User: A phenylalanine in a loop between helices stands out at this site on excinuclease ABC subunit B from Flavobacteriales. What surrounds it?

Target: MIQDKDFTLRLIRQLSQALEKLLLGKPEESLMQKELDFDSLMKDIFKIDFLELSLKSKEEIIEMVRLRESRDHVDYYEMLGNVFMFHFRTEDKLNFAEKAKFFYELYLQTSGIFAMPIINRINELNAVLK

Starting binder: SEEEDEEELDELVERFLDMLERAKSPEEVEEIIEEAKEELRELLEEFRAEGGPELESYVKDVMFFLELLKERYIKKFEEEREYRRSRRRRRRRR

Advisor: The structures are models, so every effect on binding is a prediction, not a measurement. Target Phe114 shares its loop with Gly112 and Ile113. The binder's third helix lies across it, with Tyr58, Asp61, Val62 and Phe65 against the ring, while Phe64, Leu68, Leu69 and Arg72 meet the flanking helices. Each step modifies the parent sequence, the best binder so far.

User: What does L17K do, in the binder's first helix?

Advisor: Predicted binding is improved. Leu17 only grazes target Gly112, whereas Lys17 hydrogen-bonds to its backbone. A long side chain ending in a donor probably suits this exposed loop backbone. Lys17 joins the parent sequence.

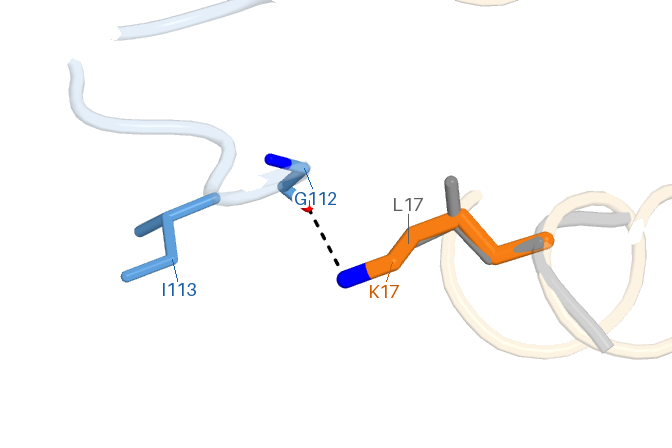
L17K beside target Gly112 and Ile113, with the old side chain gray, the new one orange and the target's residues blue. Only one of the repeated predictions is pictured each time, with dashes for its possible hydrogen bonds; a bond that most other predictions lack is treated as absent in the text.

User: And D10P/Y58E/F64N?

Advisor: This ranks far worse, with no reliable docked structure. Tyr58 covers target Phe114 and Met116, Phe64 meets Glu105 and Ile122, and Asp10 brushes Phe114. Swapping both rings for polar groups plausibly removes hydrophobic burial, while proline may disturb the first helix.

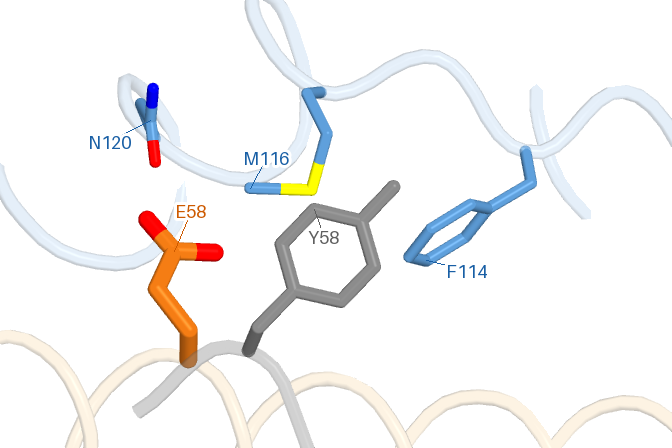
Y58E overlaid on the parent pose, near target Phe114, Met116 and Asn120.

User: How about D61E/F65L/L68V?

Advisor: Predicted binding is greatly reduced, and the binder has no clear placement. In the parent, Phe65 spans target Leu108 and the loop, Asp61 hydrogen-bonds to Asn123, and Leu68 rests on Leu108. Smaller hydrophobes could leave gaps, or the longer acid could fit badly.

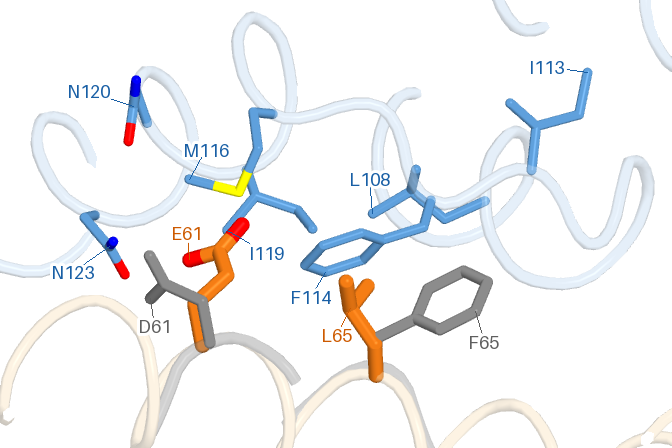
F65L and D61E overlaid on the parent pose, near target Leu108, Phe114 and Asn123.

User: What happens with V62A/L68I/R72G?

Advisor: The combination is expected to enhance affinity. Ala62 still touches target Phe114, and Ile68 adds packing on Glu105 and Gln109 while keeping Leu108 and the backbone hydrogen bond to Gln109. Binder Phe64 trades Glu105 for Ile119 and Asn123, and Lys17 settles against Gly112. Arg72 and Glu71 no longer hydrogen-bond to Gln109, nor Asp61 to Asn123. Better packing may outweigh those losses, though no single substitution can take the credit. All three carry forward.

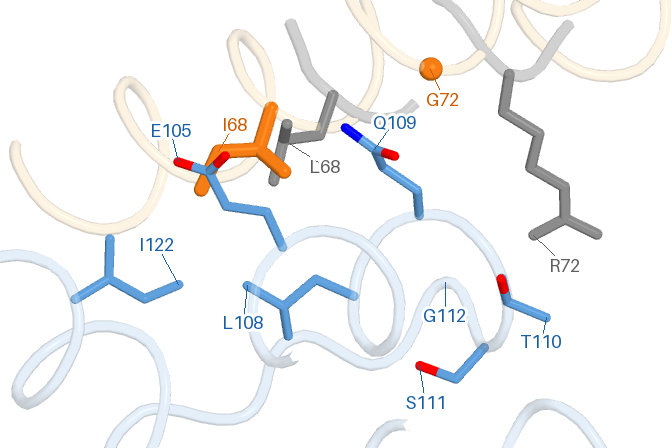
L68I and R72G near target Glu105, Leu108 and Gln109.

User: What about D61N alone?

Advisor: Predicted binding is essentially unchanged. Asp61 lies against target Phe114 and Ile119; Asn61 exchanges Phe114 for Met116 and hydrogen-bonds to Asn120 and Asn123. Amides pair naturally, but these bonds may merely replace bonds to water. The parent keeps Asp61.

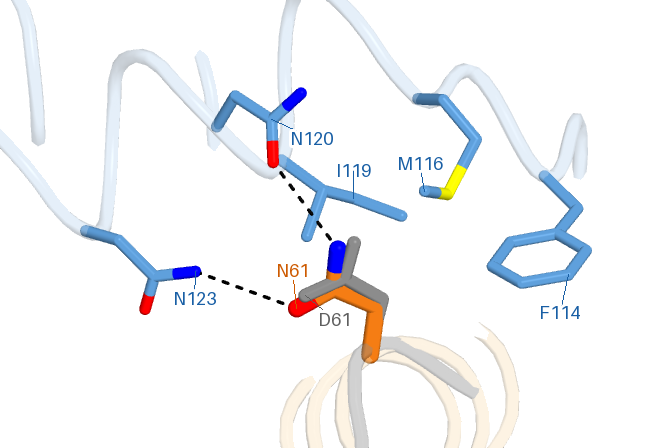
D61N beside target Met116, Ile119, Asn120 and Asn123.

User: And Y58F/A62P/F65I?

Advisor: These are predicted to be severely damaging, leaving no dependable pose. All three positions touch target Phe114 in the parent. Proline may kink the binding helix, and isoleucine probably cannot match Phe65's reach from Leu108 to Ile119.

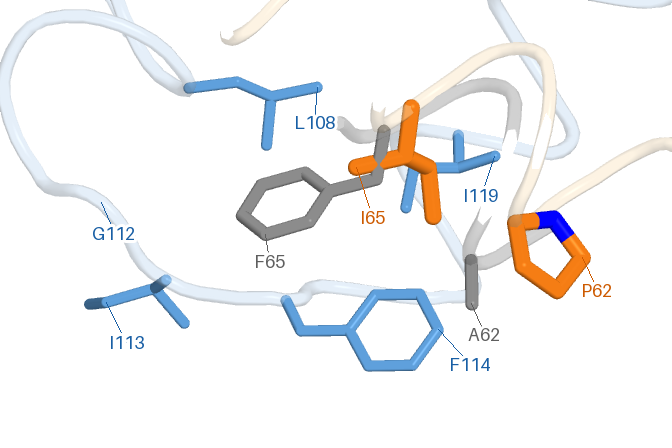
F65I and A62P overlaid on the parent pose, near target Leu108, Phe114 and Ile119.

User: How does K17F/Y58F/F65S fare?

Advisor: It ranks far worse, and no convincing complex emerges. Phe17 lacks a side-chain donor for target Gly112, and little serine would leave Phe65's hydrophobic patch uncovered. Phe58 only removes a hydroxyl, but its effect cannot be separated.

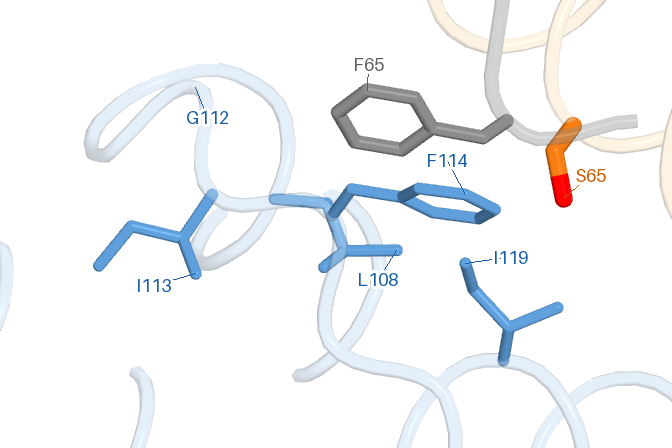
F65S overlaid on the parent pose, near target Leu108, Ile113 and Phe114.

User: What follows from D61Q/A62L/F65L?

Advisor: The set is predicted to diminish binding sharply. The binder shifts, and Leu65 keeps target Leu108, Phe114 and Ile119 but loses Gly112 and Ile113. Gln61 gives up its packing for a hydrogen bond to Asn120, while Leu62 stays on Phe114. This suggests that the ring at 65 helps seat the binder against the loop.

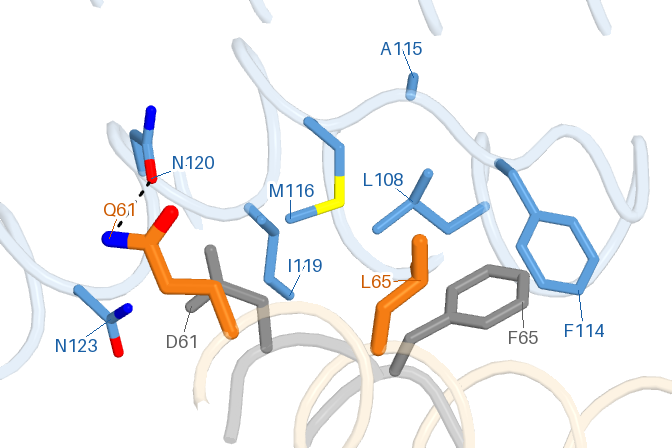
F65L and D61Q near target Leu108, Phe114, Ile119 and Asn120.

User: And A62V/I68V/L69I?

Advisor: These are predicted to be tolerated, without gain, so the parent stays. Val62 and Val68 preserve their predecessors' contacts, and position 69 still only skims target Leu108 and Gln109. Binder Phe64 loses Asn123, while Glu71 no longer sits close to the like-charged Glu105. Modest hydrophobic swaps seem to fit here.

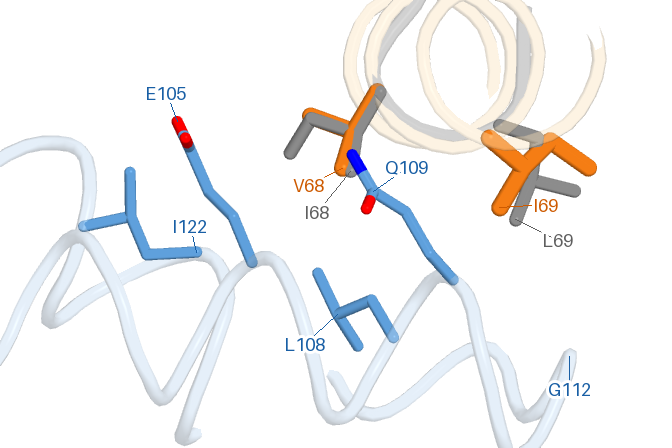
I68V and L69I beside target Glu105, Leu108 and Gln109.

User: What about D61E/A62V/I68A?

Advisor: Affinity is expected to fall steeply, and the docking becomes uncertain. Val62 was just tolerated, so suspicion falls on the others. Ala68 may be too short to cover target Leu108 as Ile68 does, and Glu61 extends a charge near hydrophobic Phe114 and Ile119.

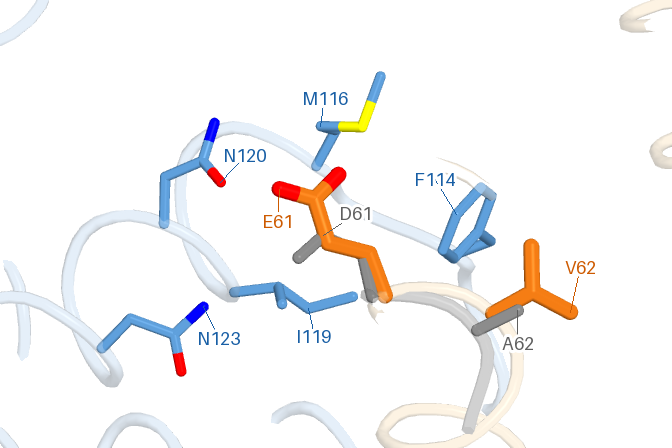
D61E and A62V near target Phe114, Met116 and Ile119.

User: How does Y58M/F64M/F65D compare?

Advisor: It ranks far worse, with no trustworthy pose. The aromatic rings covering target Phe114, Met116, Ile119 and Ile122 disappear together. Asp65 is a likely liability, since burying a charge against Leu108 and Phe114 is costly.

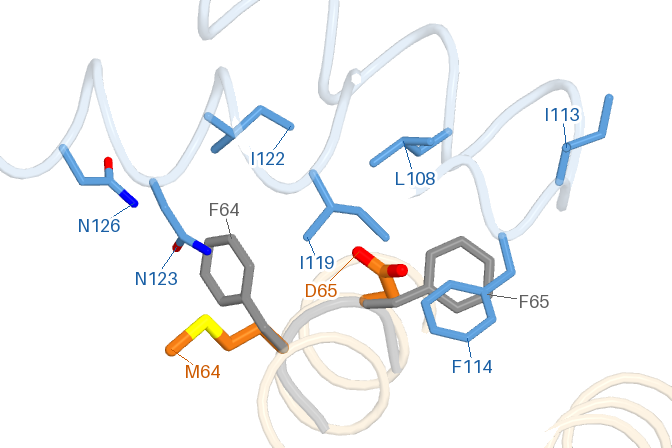
F64M and F65D overlaid on the parent pose, near target Phe114, Ile119 and Ile122.

User: And K17Y/D61N/A62F?

Advisor: Predicted binding holds about level, and the parent stands. Tyr17 keeps the hydrogen bond to target Gly112, though not the packing, and Asn61 adds contact with Met116. Phe62 touches Phe114 as alanine does, so this position apparently has room to spare.

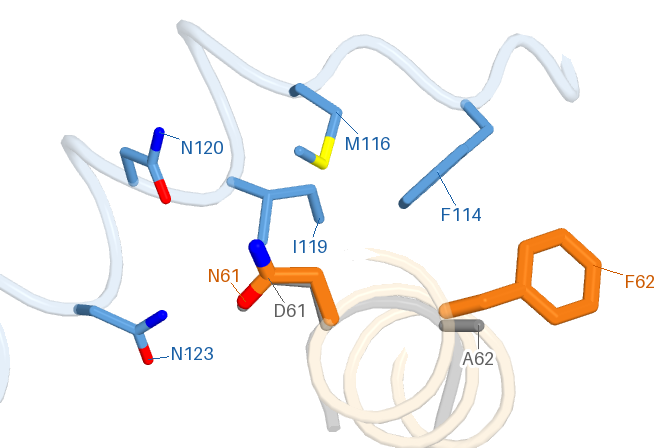
D61N and A62F near target Phe114, Met116 and Ile119.

User: What does K17S/Y58V/F64W do?

Advisor: It is expected to reduce affinity. Ser17 still bonds to target Gly112, Val58 still meets Phe114 and Met116, and Trp64 trades Asn123 for Leu108. Binder Ile68 loses Glu105 and Leu108, perhaps crowded by tryptophan, and Asp61 leaves Phe114 and bonds to Asn123. New packing by binder Leu9 and Leu69 apparently does not compensate.

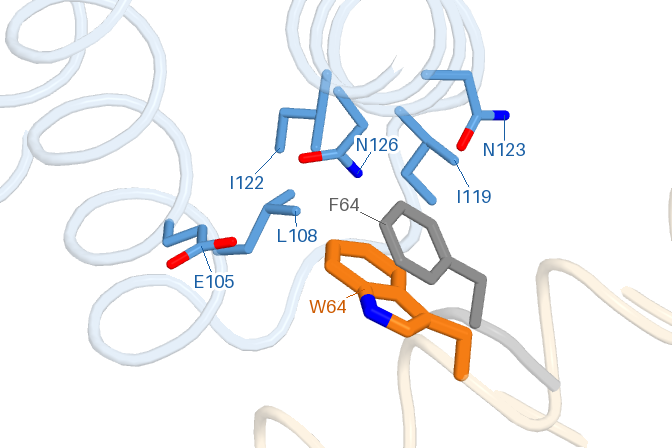
F64W among target Leu108, Ile119, Ile122 and Asn123.

User: And R89P, near the end of the third helix?

Advisor: It ranks about the same and is not kept. Neither arginine nor proline has a lasting target contact there, and any helix disruption probably stays far from the interface.

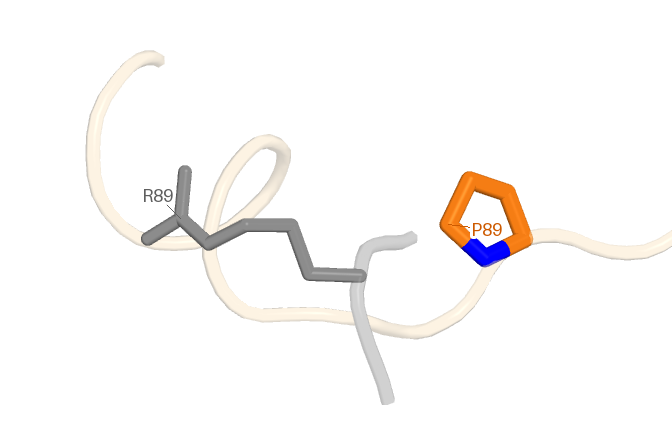
R89P with the old binder overlaid on the new pose and no target residue near enough to draw.

User: What about D10W/D61H/F64H?

Advisor: Predicted binding barely moves, so the parent remains. Trp10 packs on target Phe114, which Asp10 only brushes, but Tyr58 loses that contact. His61 adds Met116 and a hydrogen bond to Asn120; His64 keeps Ile119 and bonds to Asn123 but leaves Ile122. Gains and losses may cancel.

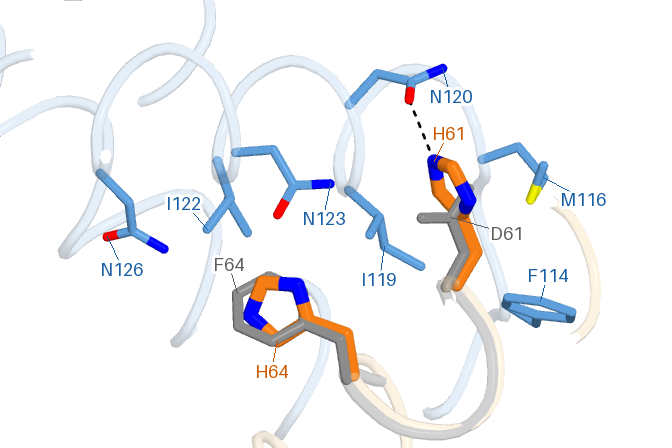
D61H and F64H near target Ile119, Asn120, Ile122 and Asn123.

User: And L9I/D10N/D61N?

Advisor: Together they are predicted to boost binding, and all enter the parent sequence. Asn61 leaves target Phe114, packs on Met116 and Ile119, and hydrogen-bonds to Asn120 and Asn123. Yet it does that alone without gain. Position 9 still makes no stable contact and position 10 still only grazes Phe114, so the contacts do not explain the improvement.

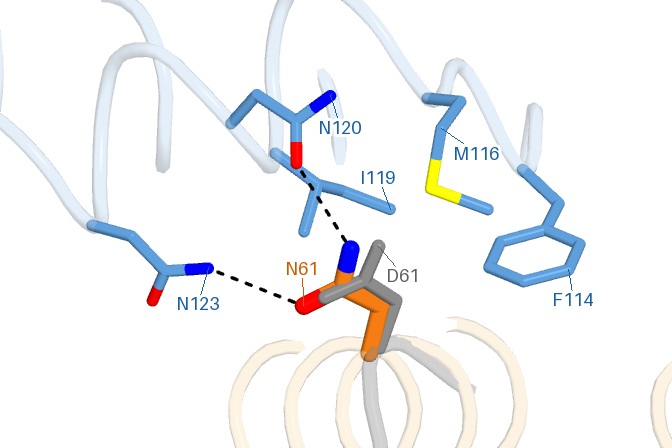
D61N among target Met116, Ile119, Asn120 and Asn123.

User: How about Y73K/E82A/R91P?

Advisor: Predicted binding is effectively unchanged, and these are dropped. None of these third-helix positions engages the target persistently, before or after.

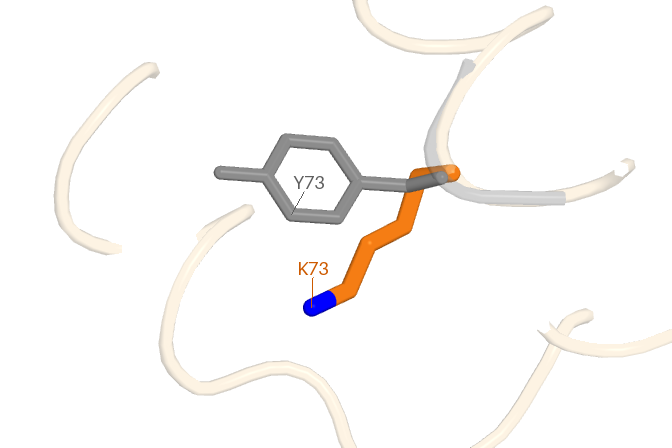
Y73K, with no target residue near enough to draw.

User: What happens with K17L/Y58F/F65L?

Advisor: Predicted binding is much reduced, with no credible pose. Leu17 cannot supply lysine's bond to target Gly112, Phe58 drops a hydroxyl beside Phe114 and Met116, and Leu65 offers the loop less surface than phenylalanine. Their shares are unresolved.

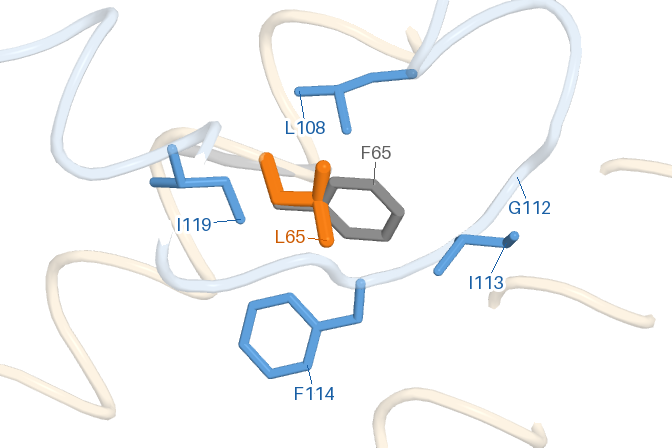
F65L overlaid on the parent pose, near target Gly112, Ile113 and Phe114.

User: And M19R/G52S/S57E?

Advisor: The variant ranks about level, leaving the parent in place. Position 19 in the first helix and position 52 in a loop remain without regular target contacts, while Glu57 gains only a glancing touch on target Asn120.

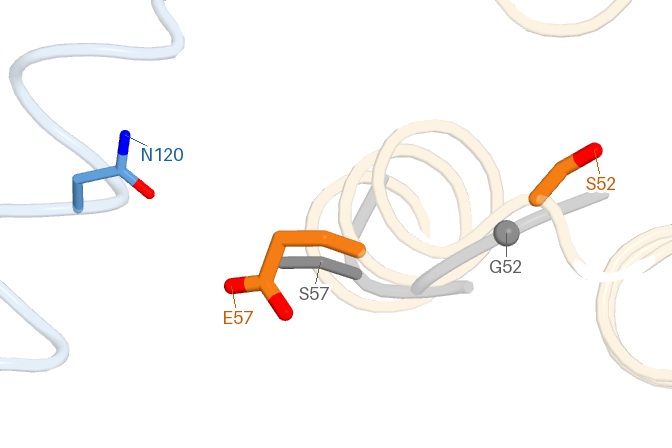
S57E and G52S, shown with target Asn120.

User: Which design ranks best overall?

Advisor: The one carrying L9I/D10N/L17K/D61N/V62A/L68I/R72G ranks far better than the start, with a confidently modeled interface.

Final binder: SEEEDEEEINELVERFKDMLERAKSPEEVEEIIEEAKEELRELLEEFRAEGGPELESYVKNAMFFLEILKEGYIKKFEEEREYRRSRRRRRRRR

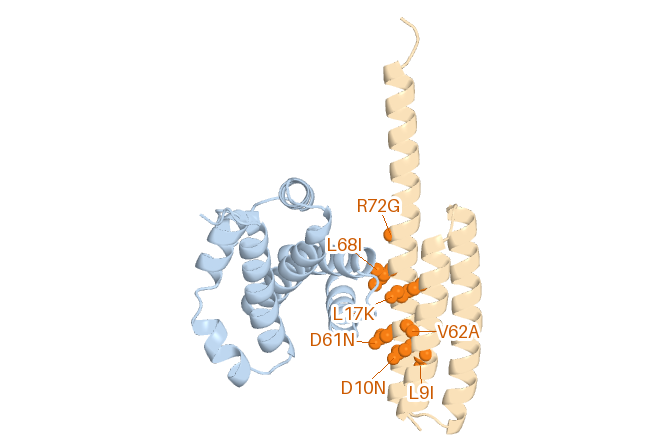
The whole final complex, with the target pale blue, the binder pale orange and side chains that differ from the start as orange spheres.

User: What does this target want from a binder?

Advisor: The predictions favor a hydrophobic face around target Phe114, edged with hydrogen bonds. Binder Phe65 is central, reaching Leu108, Ile119 and the loop. Every variant replacing it ranks far worse, although each also carries other substitutions. Tyr58 covers Phe114 and Met116, with Val13 and Ala62 also touching Phe114; position 62 accepts valine or phenylalanine too. Phe64 covers Ile119 and Ile122, and histidine is tolerated there in combination. Position 68 suits isoleucine or valine against Leu108 and Gln109.

At the edges, the models favor a donor such as lysine at 17 for the backbone of target Gly112. Asparagine at 61 pairs with Asn120 and Asn123, though it brings no predicted gain alone. Binder Glu71 remains near target Glu105, a possible repulsion.

The predictions argue against replacing Phe65 or stripping several interface rings at once. More tentatively, they disfavor glutamate at 61, alanine at 68, tryptophan at 64 and proline at helical contact positions, all seen only in combinations.